User: The target is the YhcG N-terminal domain-containing protein from Limnohabitans sp.

Target sequence: MRKKTELNSEGKGLSAFHNEIKQILQSARSKAQTAVNSAMVEAYWLIGKRIVEEEQAGKAKAKYGKRLMEELSIALTSDFGKGFSYANLYNCRQFYLKFPEQNILYTLCRELSWSHCRLIMRVDDPKAVEYYCHESRAENWTVRELERNIKSHSYQRLLSSQANPTNKTAPKGKLLDFIKDPYVLEFLQLPEQGTLKESKLEQAIFILT

Starting minibinder: MSEAEFMAEFEELANDDDEDNPLFRELVSAFASYARALFKTFGDSDGARDAASQMLSYLRRMRRLLRALRR

This is the structural model for those sequences.
Amino acid sequence: MRKKTELNSEGKGLSAFHNEIKQILQSARSKAQTAVNSAMVEAYWLIGKRIVEEEQAGKAKAKYGKRLMEELSIALTSDFGKGFSYANLYNCRQFYLKFPEQNILYTLCRELSWSHCRLIMRVDDPKAVEYYCHESRAENWTVRELERNIKSHSYQRLLSSQANPTNKTAPKGKLLDFIKDPYVLEFLQLPEQGTLKESKLEQAIFILT
Amino acid sequence: MSEAEFMAEFEELANDDDEDNPLFRELVSAFASYARALFKTFGDSDGARDAASQMLSYLRRMRRLLRALRR
Repeated sequence: MRKKTELNSEGKGLSAFHNEIKQILQSARSKAQTAVNSAMVEAYWLIGKRIVEEEQAGKAKAKYGKRLMEELSIALTSDFGKGFSYANLYNCRQFYLKFPEQNILYTLCRELSWSHCRLIMRVDDPKAVEYYCHESRAENWTVRELERNIKSHSYQRLLSSQANPTNKTAPKGKLLDFIKDPYVLEFLQLPEQGTLKESKLEQAIFILT
Repeated sequence: MSEAEFMAEFEELANDDDEDNPLFRELVSAFASYARALFKTFGDSDGARDAASQMLSYLRRMRRLLRALRR
């Protein structure tokens, strides 16, 4: 016997019930997405740390540096799948060099995706870094929005014109796009958005809507 | 695998942290909570089971990666 949810009093109560369930699922999903961000950034930071430590320990192995990352890329890809290209390992190395203290994972980069962190690590001014990290979280910027703000010097414009709150409240749709971060999708071996067969995780959520 | 078996696997991962890693424990806790919400909403469906299975697979791969990076 399957339990049935019947329409109870007046339809209006049923609509409110559906919205409560949807919000519970979205909240749980949002917490999971945030935790994935933190774990992925931590993994990539640790990879960068390890690369730099091996380079420093191998001072007599200067010819070994490029070979080190090429060999590491092959090994990590073999053991863990995609997401460990040579180019991405170089980004990990640069991220650690930029932010060598692990507490960055709990402060400045908290809740940001690896794709956001790759852009932010290239910003020279530490105060601009703080601004872009804060705005990315507060306004739920996509990677493209963050990139546009960096390229158009939004921080410098803020300093010269006194801050106007020109931002608009971002809908929850931007948070739903996080699970489709290409580094997360590659690590999970999930298809990109737009294929006919989406993740069953996302499919289970959208059945209610 | 049943909902109870999935929840036991999530608990094993949370307790099998060789080092105190608060970010990994938060990840396991968040995934377990999301899987529980999916089972409560959709029952013991193929969708809920497949999502829980994908979450466990991700957690095990992340644990292996983090252990390898920490020595």

Expert: All structures here are computed, so every effect on binding is a prediction rather than a measurement.

User: The first step is D18G, in a binder loop where the aspartate has no lasting contact with the target. What happens?

Expert: The replacement is predicted to be advantageous, and this design becomes the running best. Glycine makes no lasting contact either, so the contacts don't explain the gain. Its flexible backbone may suit the loop.

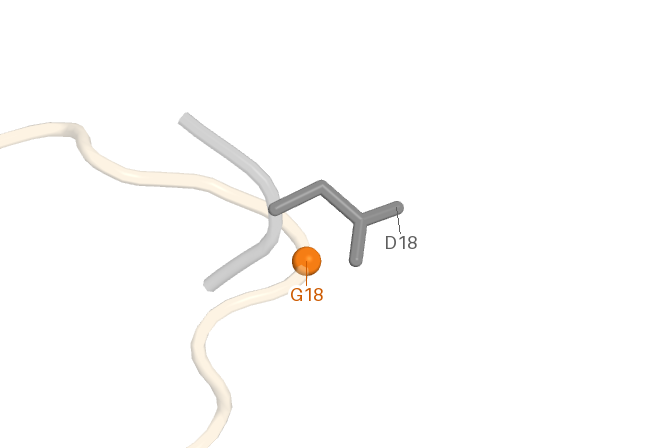
Binder replacement D18G, with the old residue gray and the new one orange; target residues, blue in close-ups, are too distant to appear. Only one of the repeated predictions is pictured each time, with dashes for its possible hydrogen bonds; the discussion ignores those that don't recur across predictions.

User: Next is L23M+L27F+D50E. Binder L23 rests against target E42 and Y106, binder L27 against target A35 and V36, and binder D50 has no regular partner.

Expert: This scores far below the running best and is dropped. The binder can no longer be placed reliably on the target. Phenylalanine may be too bulky at position 27, but the three effects can't be separated.

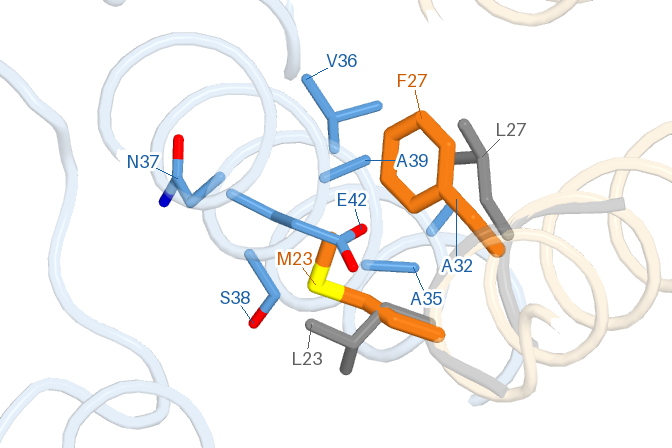
L23M+L27F overlaid on the earlier pose, near target A35, V36, A39 and E42.

User: What about A30S+Y34R+A48F? Binder A30 touches target A32, binder Y34 lies against target A28 and R29, and binder A48 makes no consistent contact.

Expert: The combination is predicted to be very damaging, so the running best stays. No dependable bound arrangement emerges. An arginine near target R29 could be repelled, though either of the other replacements may contribute.

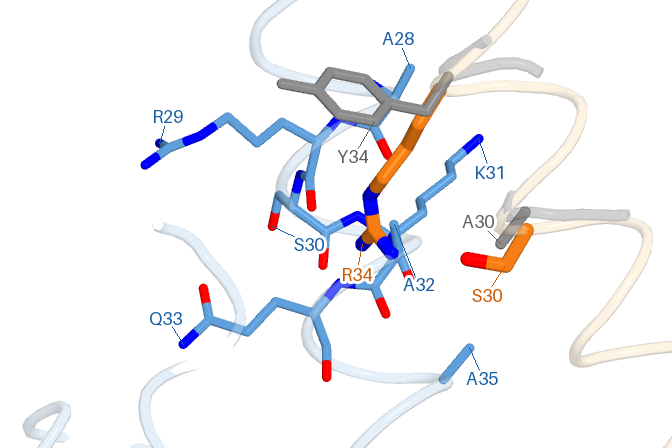
A30S+Y34R superimposed on the earlier pose, with target A28, R29, K31 and A32.

User: And Y34H alone, changing that same tyrosine beside target A28 and R29?

Expert: It is predicted to bind much more weakly and is not kept. The binder's placement is again uncertain. Histidine is smaller and more polar, which suggests that this part of the target helix needs the broad surface of tyrosine.

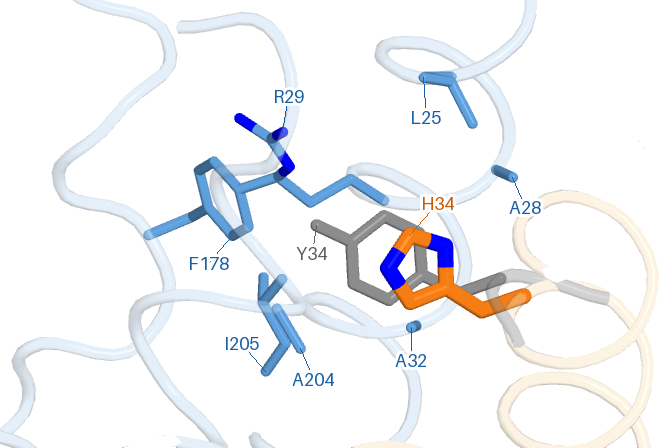
Y34H beside target L25, A28, R29 and A32.

User: How does G47N+R64Q+L65Y do? Binder G47 has no stable contact, binder R64 leans on target F80, and binder L65 meets target A43, F80 and F187.

Expert: It scores far below the running best and is set aside. There is no trustworthy complex to inspect. Tyrosine might crowd the nonpolar site that leucine occupies, but this step doesn't isolate it.

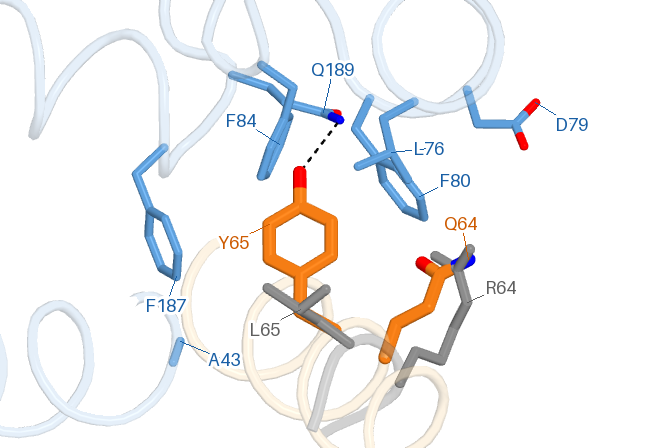
R64Q+L65Y among target A43, D79, F80, F84 and F187.

User: Binder L69 sits against target A43, L46 and I47. What does L69A do?

Expert: Predicted binding is much weaker, so leucine stays. Alanine still touches target L46 but loses A43 and I47. The longer side chain is probably needed to cover this hydrophobic patch.

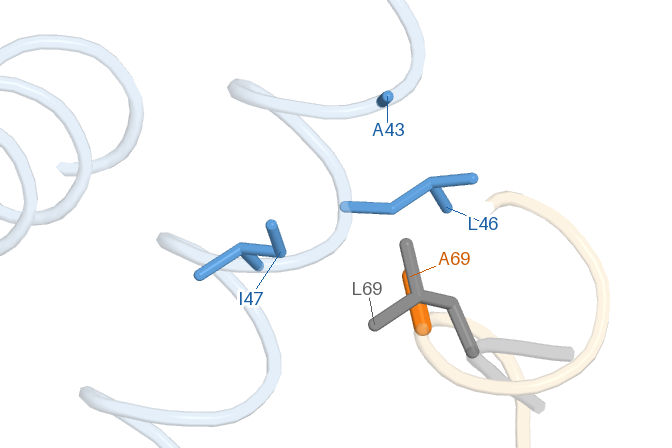
L69A facing target A43, L46 and I47.

User: Now E26R+F42Y+Y58F. Binder E26 forms a salt bridge with target R110, binder F42 touches target L25, and binder Y58 contacts target V36, F187 and L188.

Expert: This design scores above the running best, so all three replacements are carried forward with D18G. Binder R26 pairs with target E111 instead, binder Y42 stays on target L25, and binder F58 adds target M40 to the tyrosine's contacts. Removing a hydroxyl from nonpolar surroundings could help, as could the new salt bridge, but the credit belongs to the set.

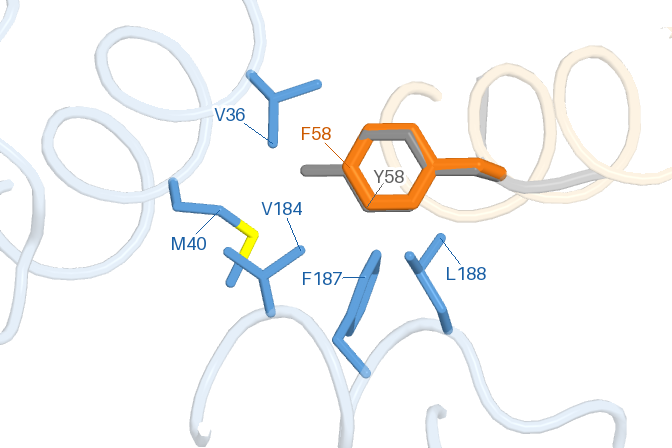
Y58F surrounded by target V36, M40, F187 and L188.

User: What of L23M+R26Y+L27V? Binder L23 now touches target S38, E42, L105 and Y106, binder R26 pairs with target E111, and binder L27 covers target A35 and V36.

Expert: Together they are predicted to be highly damaging, and none is kept. Binder M23 trades target L105 for A39, binder Y26 gives up the salt bridge and touches target A35, and binder V27 misses target V36. Elsewhere, binder N21 loses its hydrogen bond to target E42 and binder F58 loses target M40. These losses plausibly outweigh a new backbone hydrogen bond from binder R71 to target R50.

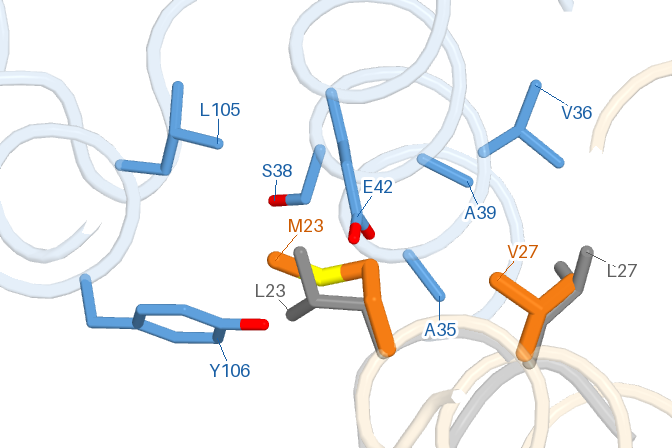
L23M+L27V with target A35, V36, E42, L105 and Y106.

User: S45T changes a binder loop serine with no persistent target contact. How does it fare?

Expert: It is predicted to be tolerated, with no real gain, so the running best stands. Threonine also finds no partner, which probably explains the indifference. Binder R71 comes near the similarly charged target R50, without an evident cost.

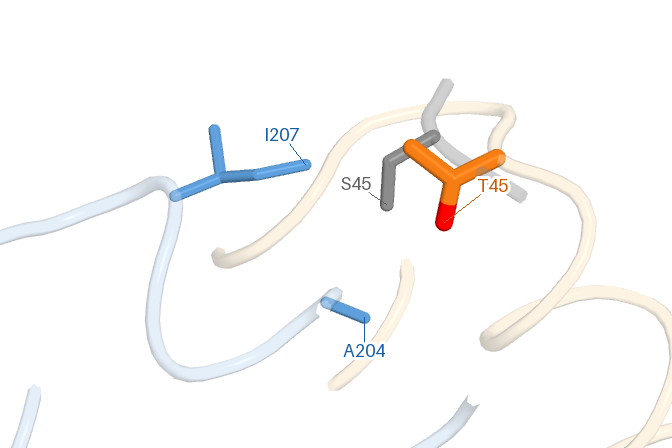
S45T near target A204 and I207.

User: What happens with L27Y, at the binder leucine that lies on target A35 and V36?

Expert: The variant scores far below the running best and is discarded. Its position on the target is unresolved. A likely reason is that a large, rigid ring with a polar tip doesn't fit between the closely set helices.

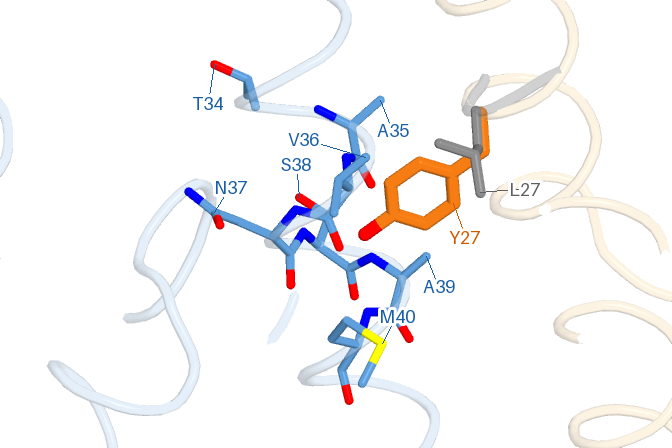
L27Y placed on the earlier pose, alongside target A35, V36, A39 and M40.

User: And E9A, in the binder's first helix, where the glutamate has no steady partner on the target?

Expert: It scores about level with the running best and is not adopted. Alanine doesn't engage the target either, so this position seems to matter little. Binder F58 loses its contact with target M40, with no apparent penalty.

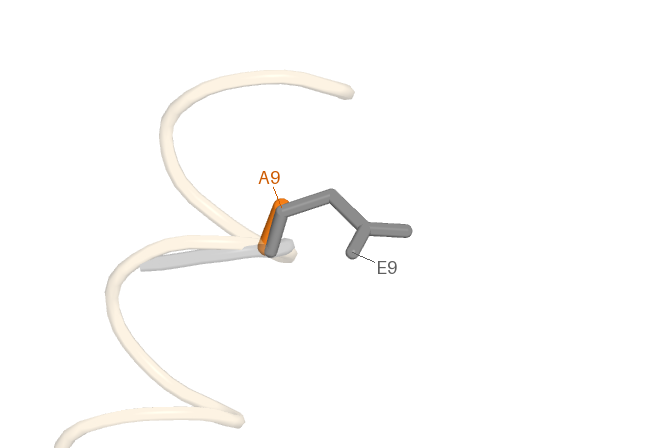
E9A, with no target residue near enough to draw.

User: Binder F31 rests on target A32 and V36. What about F31L?

Expert: Leucine is predicted to be tolerated, though the running best keeps phenylalanine. Binder L31 holds target A32 but not V36. Binder Y34 gains target A32 as binder A30 loses it, and binder R61 reaches target L190, hydrogen bonding to its backbone. These adjustments may make up for the smaller side chain.

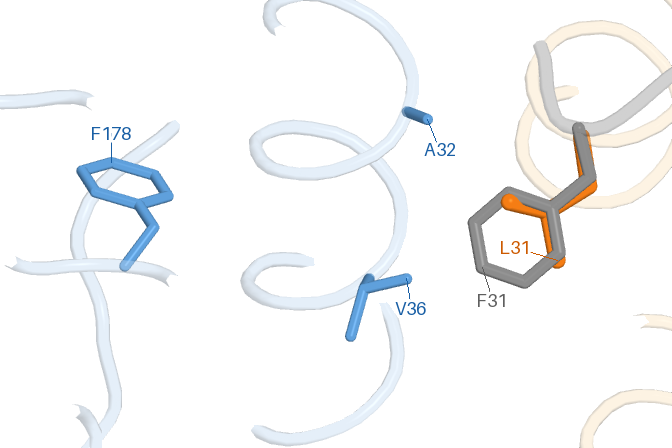
F31L next to target A32, V36 and F178.

User: How does L27A compare, again at the leucine on target A35 and V36?

Expert: It is predicted to bind more weakly, so leucine remains. Alanine keeps target A35 but falls short of V36. Taken with L27Y, this suggests a site that needs enough length to reach target V36 but has little room for a ring.

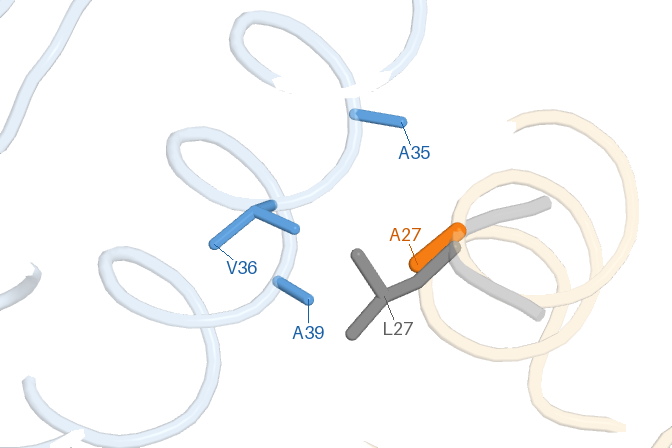
L27A opposite target A35, V36 and A39.

User: F31Y adds a hydroxyl to the binder ring that touches target A32 and V36. What is the result?

Expert: That is predicted to be damaging and is left out. Tyrosine keeps the same partners, while binder F58 loses target M40. Since E9A shows that loss without a penalty, the contacts alone don't explain the result. The hydroxyl may be costly to bury in nonpolar surroundings, which would fit the tolerance for leucine.

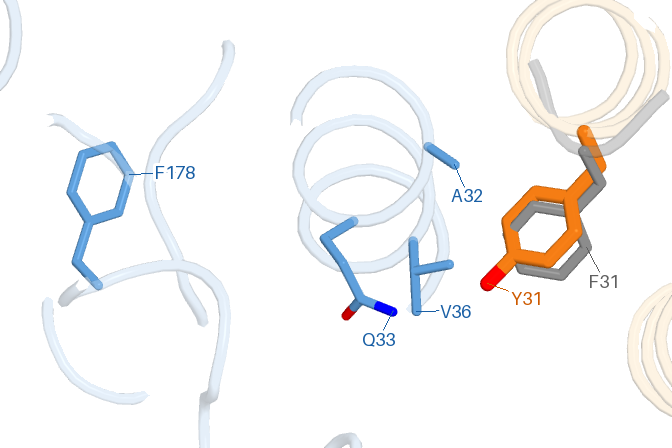
F31Y with target A32, Q33, V36 and F178.

User: Next is F58I. The binder's phenylalanine contacts target V36, M40, F187 and L188.

Expert: Isoleucine scores below the running best, which is unchanged. It keeps no lasting hold on the target, although binder L38 picks up target L25. Being hydrophobic seems insufficient here, as the shorter, branched side chain probably lacks the ring's reach.

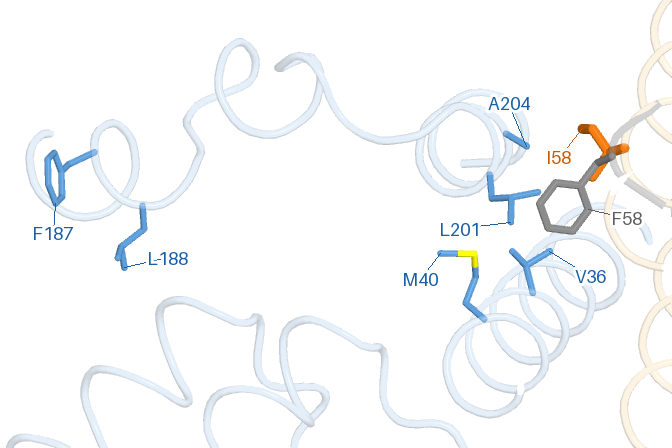
F58I amid target V36, M40, F187 and L188.

User: What does L69R do, where the binder's leucine meets target A43, L46 and I47?

Expert: Binding is predicted to be far weaker, and the replacement is dropped. The modelled binder finds no convincing position. Arginine would put a positive charge on a hydrophobic patch near target R50, which is likely unfavorable on both counts.

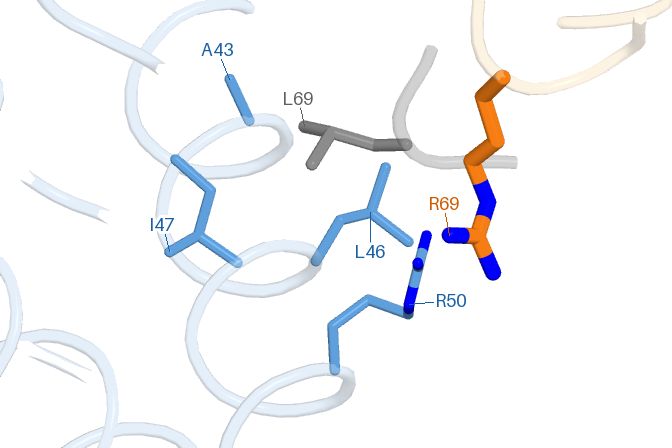
L69R overlaid on the earlier pose, with target A43, L46, I47 and R50.

User: Binder N21, in a loop, hydrogen bonds to target E42. What about N21S?

Expert: This variant is predicted to bind more tightly and becomes the running best. Serine preserves the bond to target E42, while binder L38 gains target L25 and binder A30 loses target A32. A shorter hydrogen-bond donor may let the binder settle better, though the contacts don't establish why.

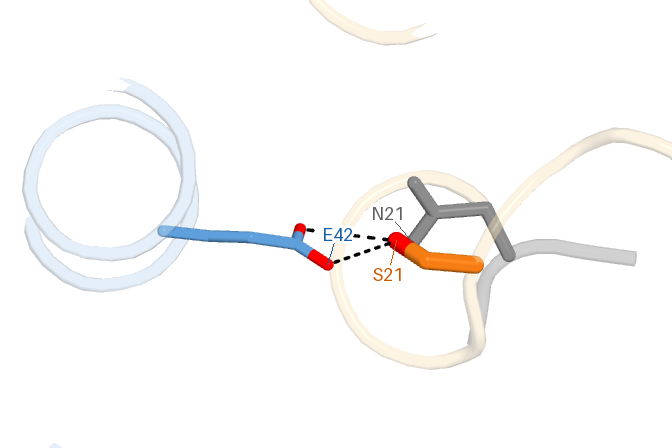
N21S beside target E42.

User: Binder L65 now lies against target F80, F84 and F187. How does L65S do?

Expert: It is predicted to be severely damaging, so leucine is retained. Serine makes no sustained contact, and binder F58 and R61 both lose their packing against target F187. A small polar residue probably leaves this aromatic cluster unfilled and loosens the neighboring contacts.

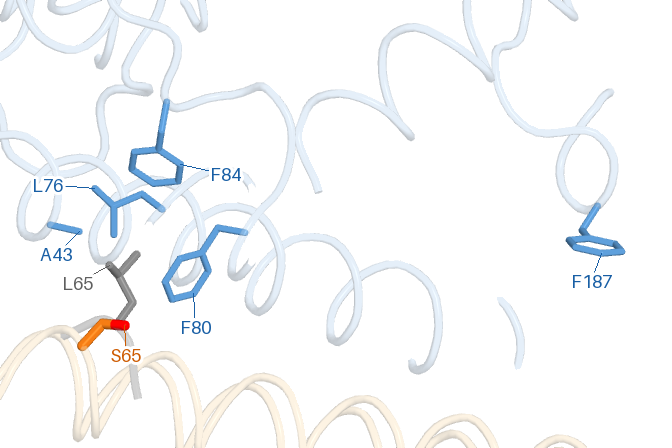
L65S among target L76, F80, F84 and F187.

User: Which design is best overall, and what does this target want from a binder?

Expert: The best carries D18G+N21S+E26R+F42Y+Y58F. It scores far above the starting design, and its interface is predicted with confidence.

Final sequence: MSEAEFMAEFEELANDDGEDSPLFRRLVSAFASYARALFKTYGDSDGARDAASQMLSFLRRMRRLLRALRR

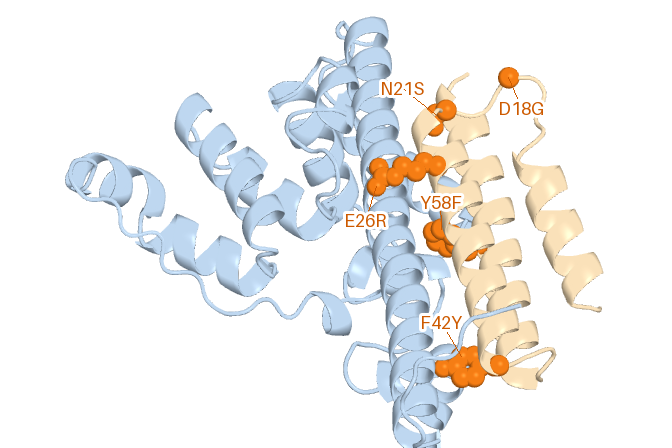
The whole final complex, with the target pale blue, the binder pale orange and the side chains that differ from the start as orange spheres.

The predictions favor a closely fitted hydrophobic face on the binder's second and third helices. On the third, they favor leucine at 65 against target F80, F84 and F187, leucine at 69 against target A43, L46 and I47, and an aromatic ring at 58 reaching target V36, M40, F187 and L188. On the second, they favor leucine at 27 on target A35 and V36, tyrosine at 34 along target L25, A28, R29 and A32, and a nonpolar residue at 31, either phenylalanine or leucine. Binder L23, M62 and L66 also line the interface, but none is tested alone.

In the binder's loop, the predictions prefer glycine at 18 and serine at 21, the latter bonding to target E42. Binder R26 and Y42 are supported only as part of a group, and the replacements at binder positions 9 and 45 make little difference.

The predictions argue against shrinking binder residues 27, 58, 65 or 69, and against tyrosine at 27 or 31, histidine at 34 and arginine at 69. Across this face, they favor side chains that fill the target's nonpolar patches without crowding them or burying a charge.